Among the loops of this target, one phenylalanine stands out: an aromatic ring lying where a binder's greasy side chains can cover it. The target is a DUF6916 domain-containing protein from Skermanella, and the chain shown may be only one domain of it. Every structure and every binding effect described here is computed; nothing has been measured.

Target sequence: MTDASPDLLVTENFTPLIGQQFSIIHPEVPAEFTLRLTSTYDPSKGASHPKFRKPLTLLFRGPAEPLLLEGAYDIQTEGFGPVRLHIVPTQTPDREENGMGYHICIN

The binder is a nanobody, a single antibody domain that reaches its target mainly through three loops, CDR1, CDR2 and CDR3. Both chains are numbered sequentially from their first residue.

Starting binder: QVQLQESGGGLVQPGGSLRLSCAASGSTSGILVMGWYRQAPGKQRELVAAIAIGGNTNYADSVKGRFTISRDNAKNTVYLQMNSLKPEDTAVYYCTAIDLRELIMYWGQGTQVTVSS

The two are predicted to dock like this:
């Protein structure tokens, strides 16, 4: 029996997923709309409690248009999903050049 | 719930090879990354290799060029081909799977790999 759960949810666990694309199953979202994972952010830096949950933020880019509104969506890719996640658009000053930014915060 | 079953461990001489297998069963549709950790006596466990659903891999520096992780999506199974084994590779090897829905990692029971002359 080992206590591995909190230590396994750091950025290193997600390195092989950078660049992975996911589609969205939603009647109002085009089938070709995809989100590409670009990075992760670990807001739990400095936490000291040995039994704590580390919330991670997964950062994505999608097409510059259309805008996906904040909400719960089923995401999938081959062999994964559907999994329902809460998706939030972010301020994206370079939207026209690099697509619209989104994040998924997981409690 | 996800269950992980490892196989393929054992005793091997330095320079030899072993192939570990890990089959995932249960509620596997949320698994995004599978991989292997290892823990030698008196040491912290460390990541050995990971493979994402899209096929991209990540390896610890100490095993690059000697170990290869691969997956068979149809069987929900990952493999670790371990070549050019060294005594410092001696450890219990644990299969792992990351479930995105709850951001938890599932662990197998572990399989012993011993590299000794």
């Amino acid at each position: 029996m080992t206590d591995a759960s909190p230590d396994l949810l750091v950025t290193e666990n997600f390195t092989p997923l950078i660049g992975q694309q996911f589609s969205i199953i939603h009647p109002e979202v085009p089938a070709e709309f995809t989100l590409r994972l670009t990075s992760t952010y670990d807001p739990s830096k400095g936490a000291s409690h040995p039994k704590f949950r580390k919330p991670l933020t997964l950062l994505f880019r999608g097409p510059a248009e259309p805008l996906l509104l904040e909400g719960a969506y089923d995401i999938q890719t081959e062999g994964f999903g559907p999994v329902r996640l809460h998706i939030v658009p972010t301020q994206t000053p370079d939207r026209e050049e690099n697509g619209m930014g989104y994040h998924i915060c997981i409690n | 719930q996800v269950q992980l079953q490892e196989s393929g461990g054992g005793l091997v001489q330095p320079g030899g090879s072993l192939r570990l297998s890990c089959a995932a069963s249960g509620s596997t549709s949320g698994i995004l990354v599978m991989g292997w950790y290892r823990q030698a006596p008196g040491k912290q466990r460390e990541l050995v290799a990971a493979i994402a659903i899209g096929g991209n891999t990540n390896y610890a520096d100490s095993v690059k060029g000697r170990f290869t992780i691969s997956r068979d999506n149809a069987k929900n199974t990952v493999y670790l081909q371990m070549n050019s084994l060294k005594p410092e590779d001696t450890a219990v090897y644990y299969c792992t799977a990351i479930d995105l829905r709850e951001l938890i990692m599932y662990w197998g029971q572990g399989t012993q790999v011993t590299v000794s002359s």

The phenylalanine is the target's Phe80. In the starting model, binder residues Leu32 (CDR1) and Leu100 (CDR3) both pack against it. Nearby, a target helix presents Glu12 through Leu17. The binder's Val33 and Ala52 lie on its Leu17, Asn58 rests on its Thr15, and Tyr37 hydrogen-bonds to its Asn13. The backbone of the binder's Gly54 hydrogen-bonds to the target's Gln20, and the binder's Arg101 lies along the target's Val83. At each step we mutate the running best, which at first is this starting binder, and ask whether the predicted binding improves.

The first step puts tryptophan in place of Val33, the CDR1 residue whose small side chain packs on the target's Leu17. The tryptophan variant is a drop: it is predicted to bind the target far worse, so valine stays. The model finds no settled position for the new side chain. Probably the large indole is too big for a space that valine fills.

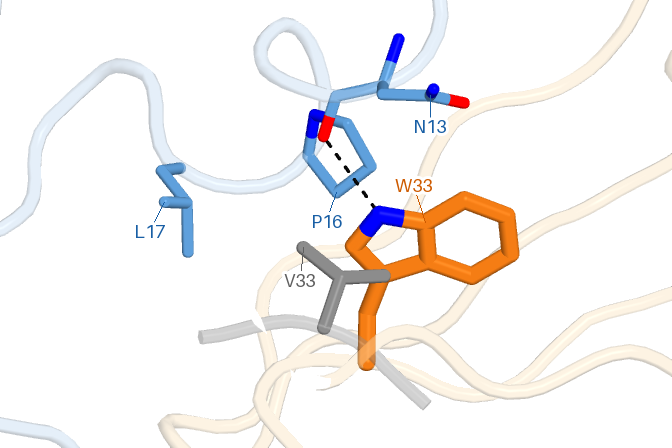
Tryptophan in place of the binder's Val33, with the old side chain in gray, the new one in orange and the target's Asn13, Pro16 and Leu17 in blue. These views use one predicted model apiece and draw its polar contacts as dashes; a bond that most other predictions lack is treated as absent in the text.

The next step combines three mutations: valine in place of Ile53, glycine in place of Asn56, and glutamate in place of Arg101. In CDR2, Ile53 packs on the target's Gln20, Thr77 and Gly79, while Asn56 packs on Pro16 and hydrogen-bonds to its backbone. In CDR3, Arg101 packs on Val83. Together the mutations appear beneficial to binding in the prediction, and all three enter the running best. Val53 now packs on Phe80, Gly56 only grazes Pro16, and Glu101 still lies on Val83. The binder's Leu103 also loses its contact with the target's Leu9. The contacts do not explain the gain, and nothing here separates the three contributions.

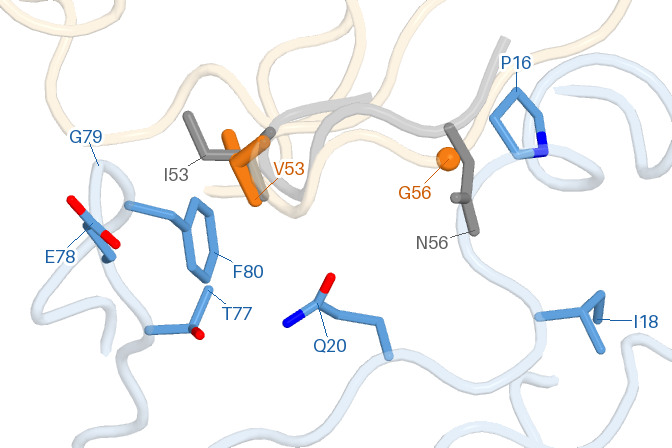
The binder's Ile53 to valine and Asn56 to glycine, beside the target's Pro16, Ile18, Gln20, Thr77, Glu78, Gly79 and Phe80.

Now glycine takes the place of Ala52 and serine the place of Leu103. Ala52, in CDR2, packs on the target's Pro16 and Leu17; Leu103, in CDR3, packs on Ile106. Once both mutations are in the sequence, affinity is predicted to be higher, and the pair joins the running best. Yet both new residues touch the target only lightly. The binder's Ile98 gains a contact with Leu9, while Met105 loses one with Leu8. This modest exchange does not account for the improvement, and the credit stays shared.

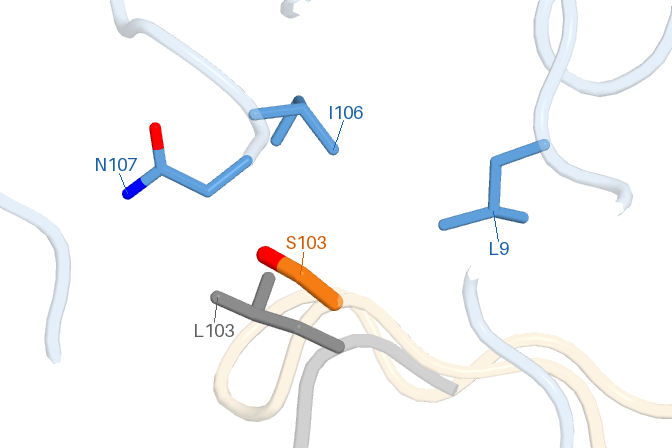
Serine in place of the binder's Leu103, near the target's Leu9, Ile106 and Asn107.

Attention moves to the end of CDR2, with leucine in place of Asn58. The asparagine packs on the target's Thr15 and Pro16. Honestly, the leucine mutant looks like a large step backward in predicted binding, and asparagine is kept. Leu58 lies against Glu12 and Thr15. Elsewhere, the binder's Leu4 and Trp107 lose backbone hydrogen bonds to Thr2 and Asp3, and Tyr106 leaves Ala4. A likely reason is polarity: a greasy side chain suits the charged Glu12 and polar Thr15 less well than asparagine does.

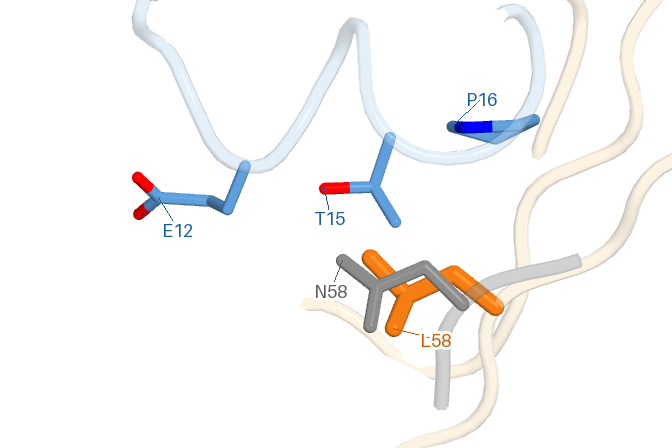
Leucine in place of the binder's Asn58, with the target's Glu12, Thr15 and Pro16.

The following step pairs threonine in place of Gly52 with phenylalanine in place of Asn58. Gly52 makes only slight contact with Pro16 and Leu17, whereas Asn58 packs on Thr15 and Pro16. Following this pair, the target is predicted to be bound far worse than by the running best, which stays unchanged. Neither new side chain has a dependable place in the model. Both are bulkier than what they replace, which may be the trouble, though the pair cannot tell us which matters more.

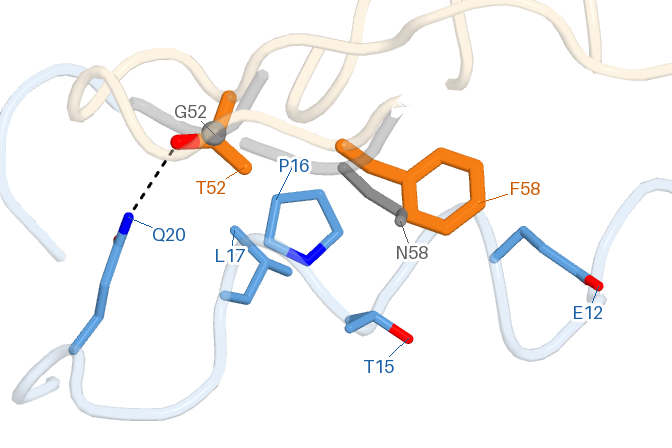
The binder's Asn58 to phenylalanine and Gly52 to threonine, facing the target's Glu12, Thr15, Pro16, Leu17 and Gln20.

Next come leucine in place of Ala50 and phenylalanine in place of Gly56. Both original residues are small and make only light contact with the target's Pro16. Introduced into the running best, the two mutations produce a large predicted loss in binding, so both are dropped. The model does not place either new side chain reliably. Added bulk beside Pro16 is a plausible cause, but the two effects remain entangled.

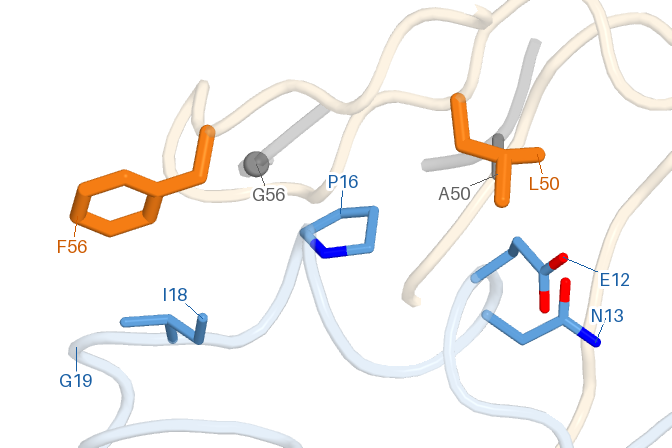
The binder's Gly56 to phenylalanine and Ala50 to leucine, with the target's Glu12, Asn13, Pro16, Ile18 and Gly19.

Position 52 returns, this time alone, with tyrosine in place of Gly52, which brushes Pro16 and Leu17. The tyrosine variant is a drop, predicted to bind far worse, and glycine remains. No trustworthy contact can be read for the tyrosine. Its size is the likely problem: a large ring replaces a residue with no side chain beyond hydrogen.

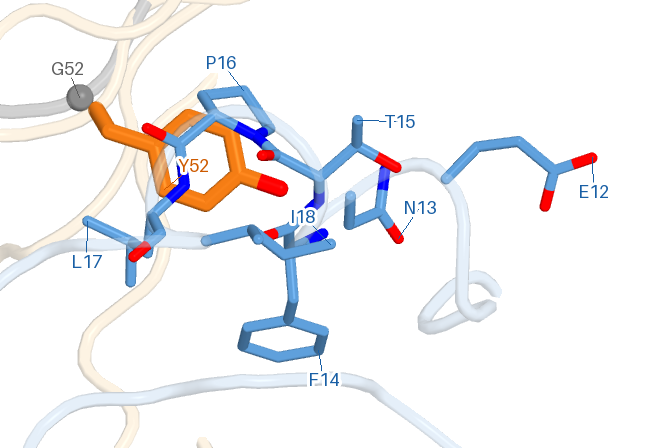
Tyrosine in place of the binder's Gly52, laid onto the earlier design's pose, with the target's Glu12, Asn13, Phe14, Thr15, Pro16, Leu17 and Ile18.

In CDR3, lysine now stands in place of Met105, which packs on the target's Leu9. This mutation appears strongly detrimental to binding in the prediction, and methionine is retained. Lys105 packs on Leu8 as the whole binder shifts. Val33 gains Pro16 and Tyr37 hydrogen-bonds to Glu12, but Leu4 and Ser29 lose backbone hydrogen bonds to Thr2 and Gly81, and Leu32 leaves Phe22. A charged side chain probably suits this leucine-lined spot less well than methionine.

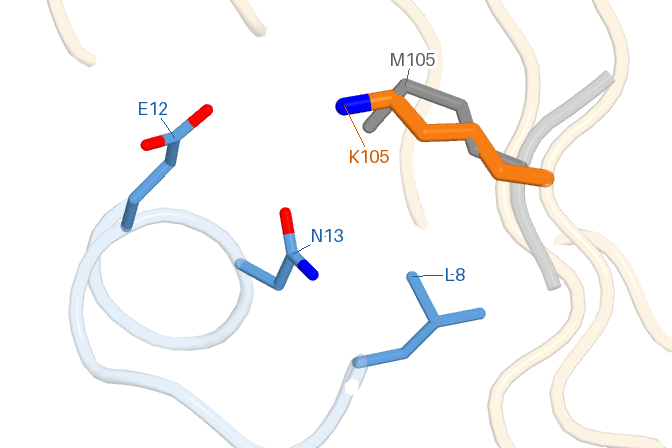
Lysine in place of the binder's Met105, with the old binder laid onto the new pose and the target's Leu8, Glu12 and Asn13 shown.

Two serines follow, in place of Gly52 and Gly54. Gly52 lightly touches Pro16 and Leu17; Gly54 hydrogen-bonds to Gln20 through its backbone. Once both serines are in the sequence, affinity is predicted to be much lower, and both glycines stay. Ser52 packs more fully on Pro16 and Leu17, and Ser54 still hydrogen-bonds to Gln20. The listed contacts therefore do not explain the loss, nor show which serine causes it.

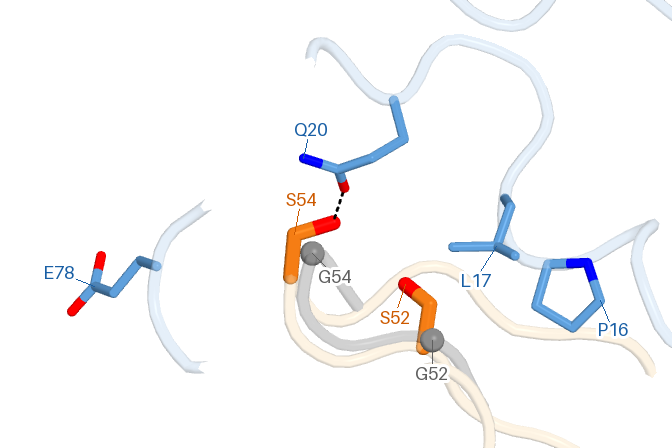
Serines in place of the binder's Gly52 and Gly54, near the target's Pro16, Leu17, Gln20 and Glu78.

Asparagine now goes in place of Gly56, which barely meets Pro16. Honestly, the asparagine mutant looks like a wash: predicted binding is about the same, and the running best keeps glycine. Asn56 packs on Pro16, and its side chain hydrogen-bonds to the backbone of Ile18, while the binder's Asn58 loses its own contact with Pro16. Gains and losses may roughly cancel.

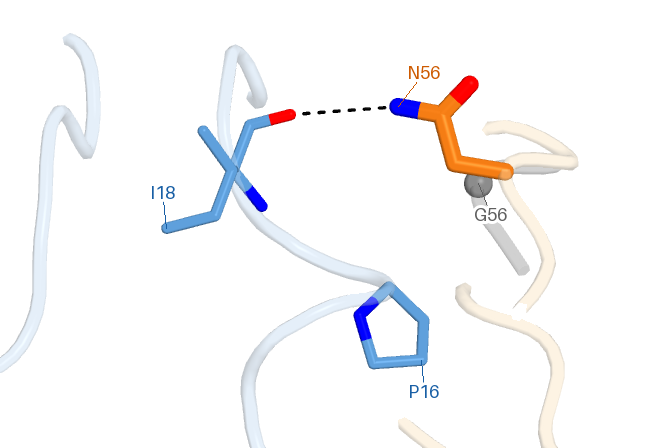
Asparagine in place of the binder's Gly56, beside the target's Pro16 and Ile18.

A triple mutation comes next: isoleucine in place of Thr28, leucine in place of Asn58, and lysine in place of Tyr106. Thr28 skims Phe80, Asn58 packs on Thr15 and Pro16, and Tyr106 packs on Thr2 and Ala4. Following these changes, the target is predicted to be bound far worse than by the running best, which carries on unaltered. Leu58 keeps Thr15 but not Pro16, Ile28 and Lys106 hold no steady contact, and the pose shifts. Hydrogen bonds from Leu4, Trp107 and Gln109 to the target's first residues disappear. Leu58 alone was already predicted to be harmful, so it may contribute here; the other two are not isolated.

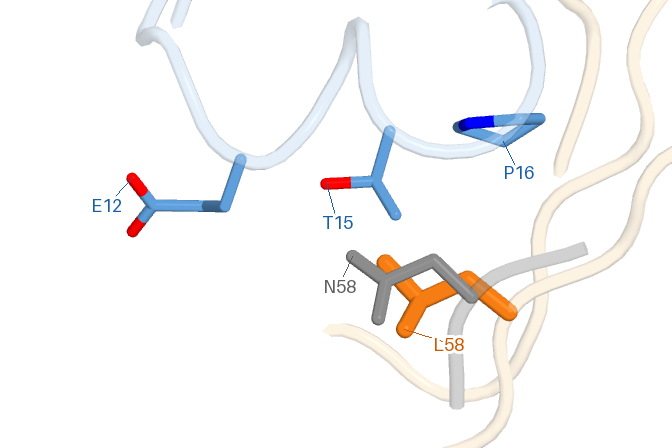
Leucine in place of the binder's Asn58 within the triple mutant, with the target's Glu12, Thr15 and Pro16.

Another triple puts alanine in place of Gly52, asparagine in place of Gly56, and glutamate in place of Met105. The glycines touch the helix lightly, and Met105 packs on Leu9. Introduced into the running best, the trio produces a large predicted loss in binding and is set aside. None of the new side chains is placed with confidence. Asn56 alone made little difference, so suspicion falls on the other two; a charge replacing greasy Met105 is one plausible cause.

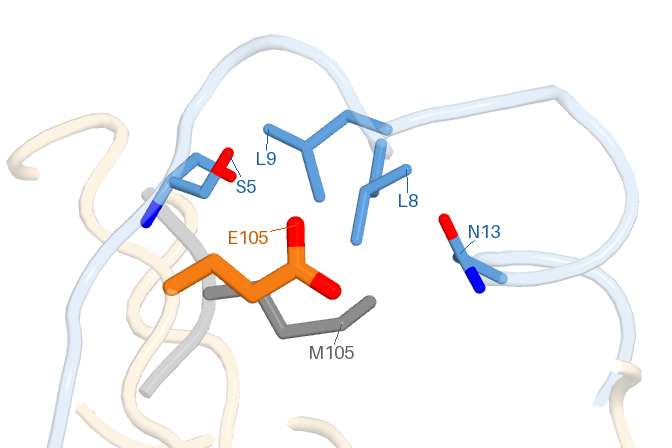
Glutamate in place of the binder's Met105, laid onto the earlier design's pose, with the target's Ser5, Leu8, Leu9 and Asn13.

Arginine now replaces Glu101 on its own. The glutamate packs on Val83 and Arg84, and its side chain hydrogen-bonds to the backbone of Arg84. The arginine variant is a keeper: it is predicted to bind better, and it becomes the running best. Arg101 packs on Val83 and its side chain hydrogen-bonds to the backbone of Pro82, while Gln109 loses its bond to Met1. One hydrogen bond at position 101 replaces another, so the contacts alone do not explain the gain.

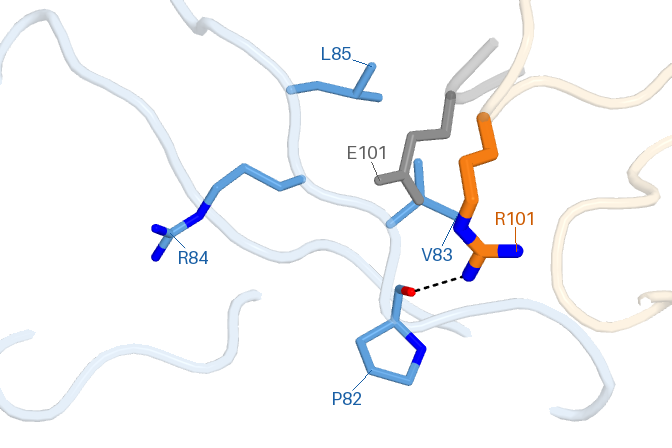
Arginine in place of the binder's Glu101, with the target's Pro82, Val83, Arg84 and Leu85.

The next combination is glycine in place of Val53, tyrosine in place of Arg101, and leucine in place of Ile104. Val53 packs on Gly79 and Phe80, Arg101 holds Pro82 and Val83, and Ile104 packs on Pro6. Together they appear strongly detrimental to binding in the prediction, and none is carried forward. Gly53 barely touches Leu17 and Glu78, and Tyr101 keeps only Val83. Leu104 spreads over Ala4, Ser5 and Pro6, but Gly54 loses its backbone hydrogen bond to Gln20. Losing valine's greasy cover over Phe80 may contribute, though the three effects are not separated.

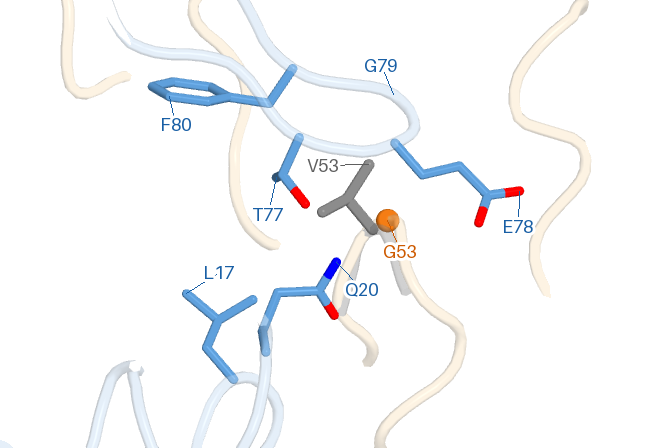
Glycine in place of the binder's Val53, near the target's Leu17, Gln20, Thr77, Glu78, Gly79 and Phe80.

We then try leucine in place of Gly56, arginine in place of Asn58, and proline in place of Ser103. Gly56 grazes Pro16, Asn58 packs on Thr15 and Pro16, and Ser103 lightly meets Leu9, Ile106 and Asn107. Once all three are in the sequence, affinity is predicted to be lower, and the running best stands. Leu56 packs on Pro16, Arg58 on Thr15 and Pro103 on Asn107, but Arg101 loses its hydrogen bond to Pro82. That loss may matter; the individual mutations cannot be judged.

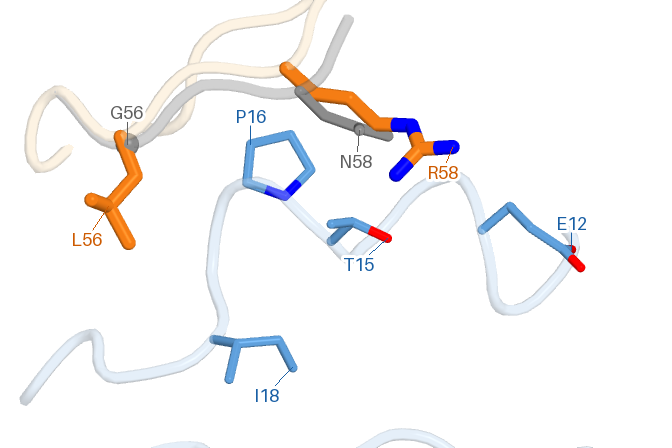
The binder's Asn58 to arginine and Gly56 to leucine, with the target's Glu12, Thr15, Pro16 and Ile18.

Serine in place of Gly30 and phenylalanine in place of Ile51 form the next pair. Gly30 makes slight contact with Phe80 and Val83, and Ile51 with Pro16. Honestly, the double mutant looks like a large step backward in predicted binding, so both original residues stay. Neither replacement settles in the model. Extra bulk may be to blame, but the pair does not show where.

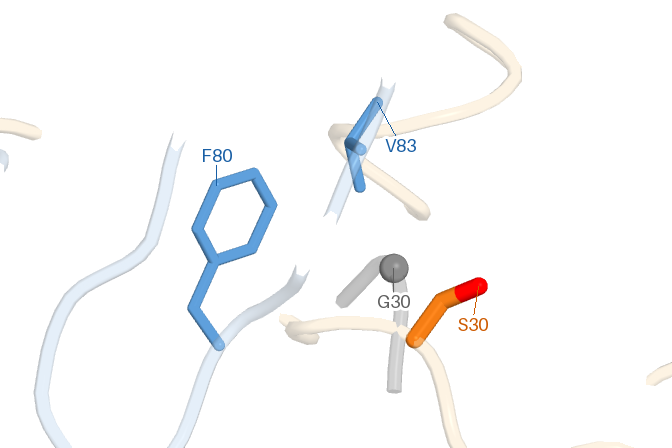
Serine in place of the binder's Gly30, laid onto the earlier design's pose, with the target's Phe80 and Val83.

Finally, isoleucine replaces Val33, threonine replaces Ile104, and lysine replaces Met105. Val33 packs on Leu17, Ile104 packs on Pro6, and Met105 lightly touches Leu9 and Asn13. Following this trio, the target is predicted to be bound far worse than by the running best, which is left as it was. Ile33 keeps Leu17, but Thr104 only skims Thr2 and Leu8. Lys105 packs on Leu8 and gains a backbone hydrogen bond with Asp3. Lysine at 105 was predicted to be harmful by itself, so it may again contribute.

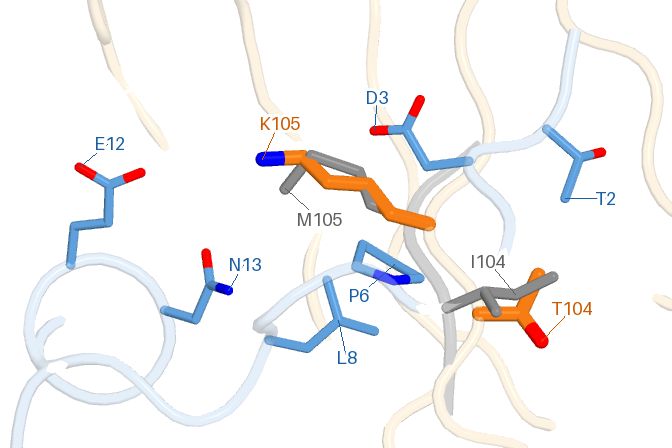
The binder's Met105 to lysine and Ile104 to threonine, with the old binder laid onto the new pose and the target's Thr2, Asp3, Pro6, Leu8, Glu12 and Asn13 shown.

The overall best is therefore the binder with arginine restored at position 101. It differs from the start by valine at 53, glycines at 52 and 56, and serine at 103, and is predicted to bind much better.

Final binder: QVQLQESGGGLVQPGGSLRLSCAASGSTSGILVMGWYRQAPGKQRELVAAIGVGGGTNYADSVKGRFTISRDNAKNTVYLQMNSLKPEDTAVYYCTAIDLRESIMYWGQGTQVTVSS

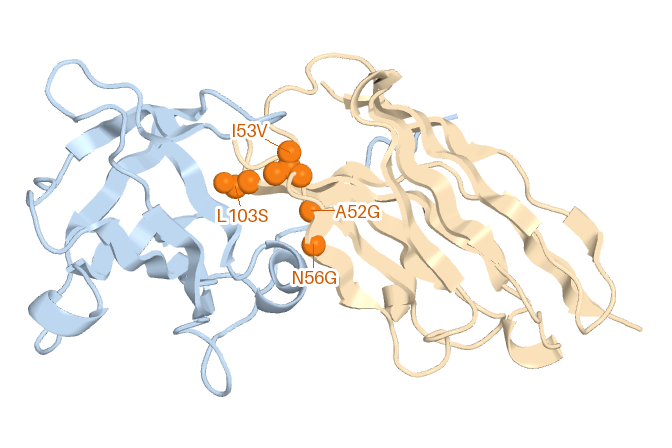
The whole final complex, with the target in pale blue, the binder in pale orange and the side chains that differ from the start as orange spheres.

What, then, does this target want from a binder? The predictions favor greasy side chains around Phe80: Leu32, Leu100 and Val53 supply them in the final model. They favor compact Val33 against Leu17, with tryptophan clearly disfavored. Beside the helix, they favor glycine at 52; tyrosine alone is costly, and every other replacement tried there after glycine came in a losing combination. Position 56 tolerates glycine or asparagine about equally, while larger greasy residues appeared only in losing combinations. At 58, asparagine is favored over leucine, and phenylalanine and arginine found no support in combination.

In CDR3, the predictions favor uncharged, greasy Met105 near Leu8 and Leu9, and Arg101 over glutamate beside Pro82 and Val83. Ile104 against Pro6 is worth keeping, though its replacements were never tested alone. Backbone hydrogen bonds matter to the model too: Leu4 to Thr2, Ser29 to Gly81, Gly54 to Gln20 and Trp107 to Asp3 all persist in the final design. The main things to avoid are bulk at 33 and 52, a greasy leucine at 58 and a lysine at 105. More contact is not automatically better: two of the predicted gains came with lighter contacts at several mutated positions.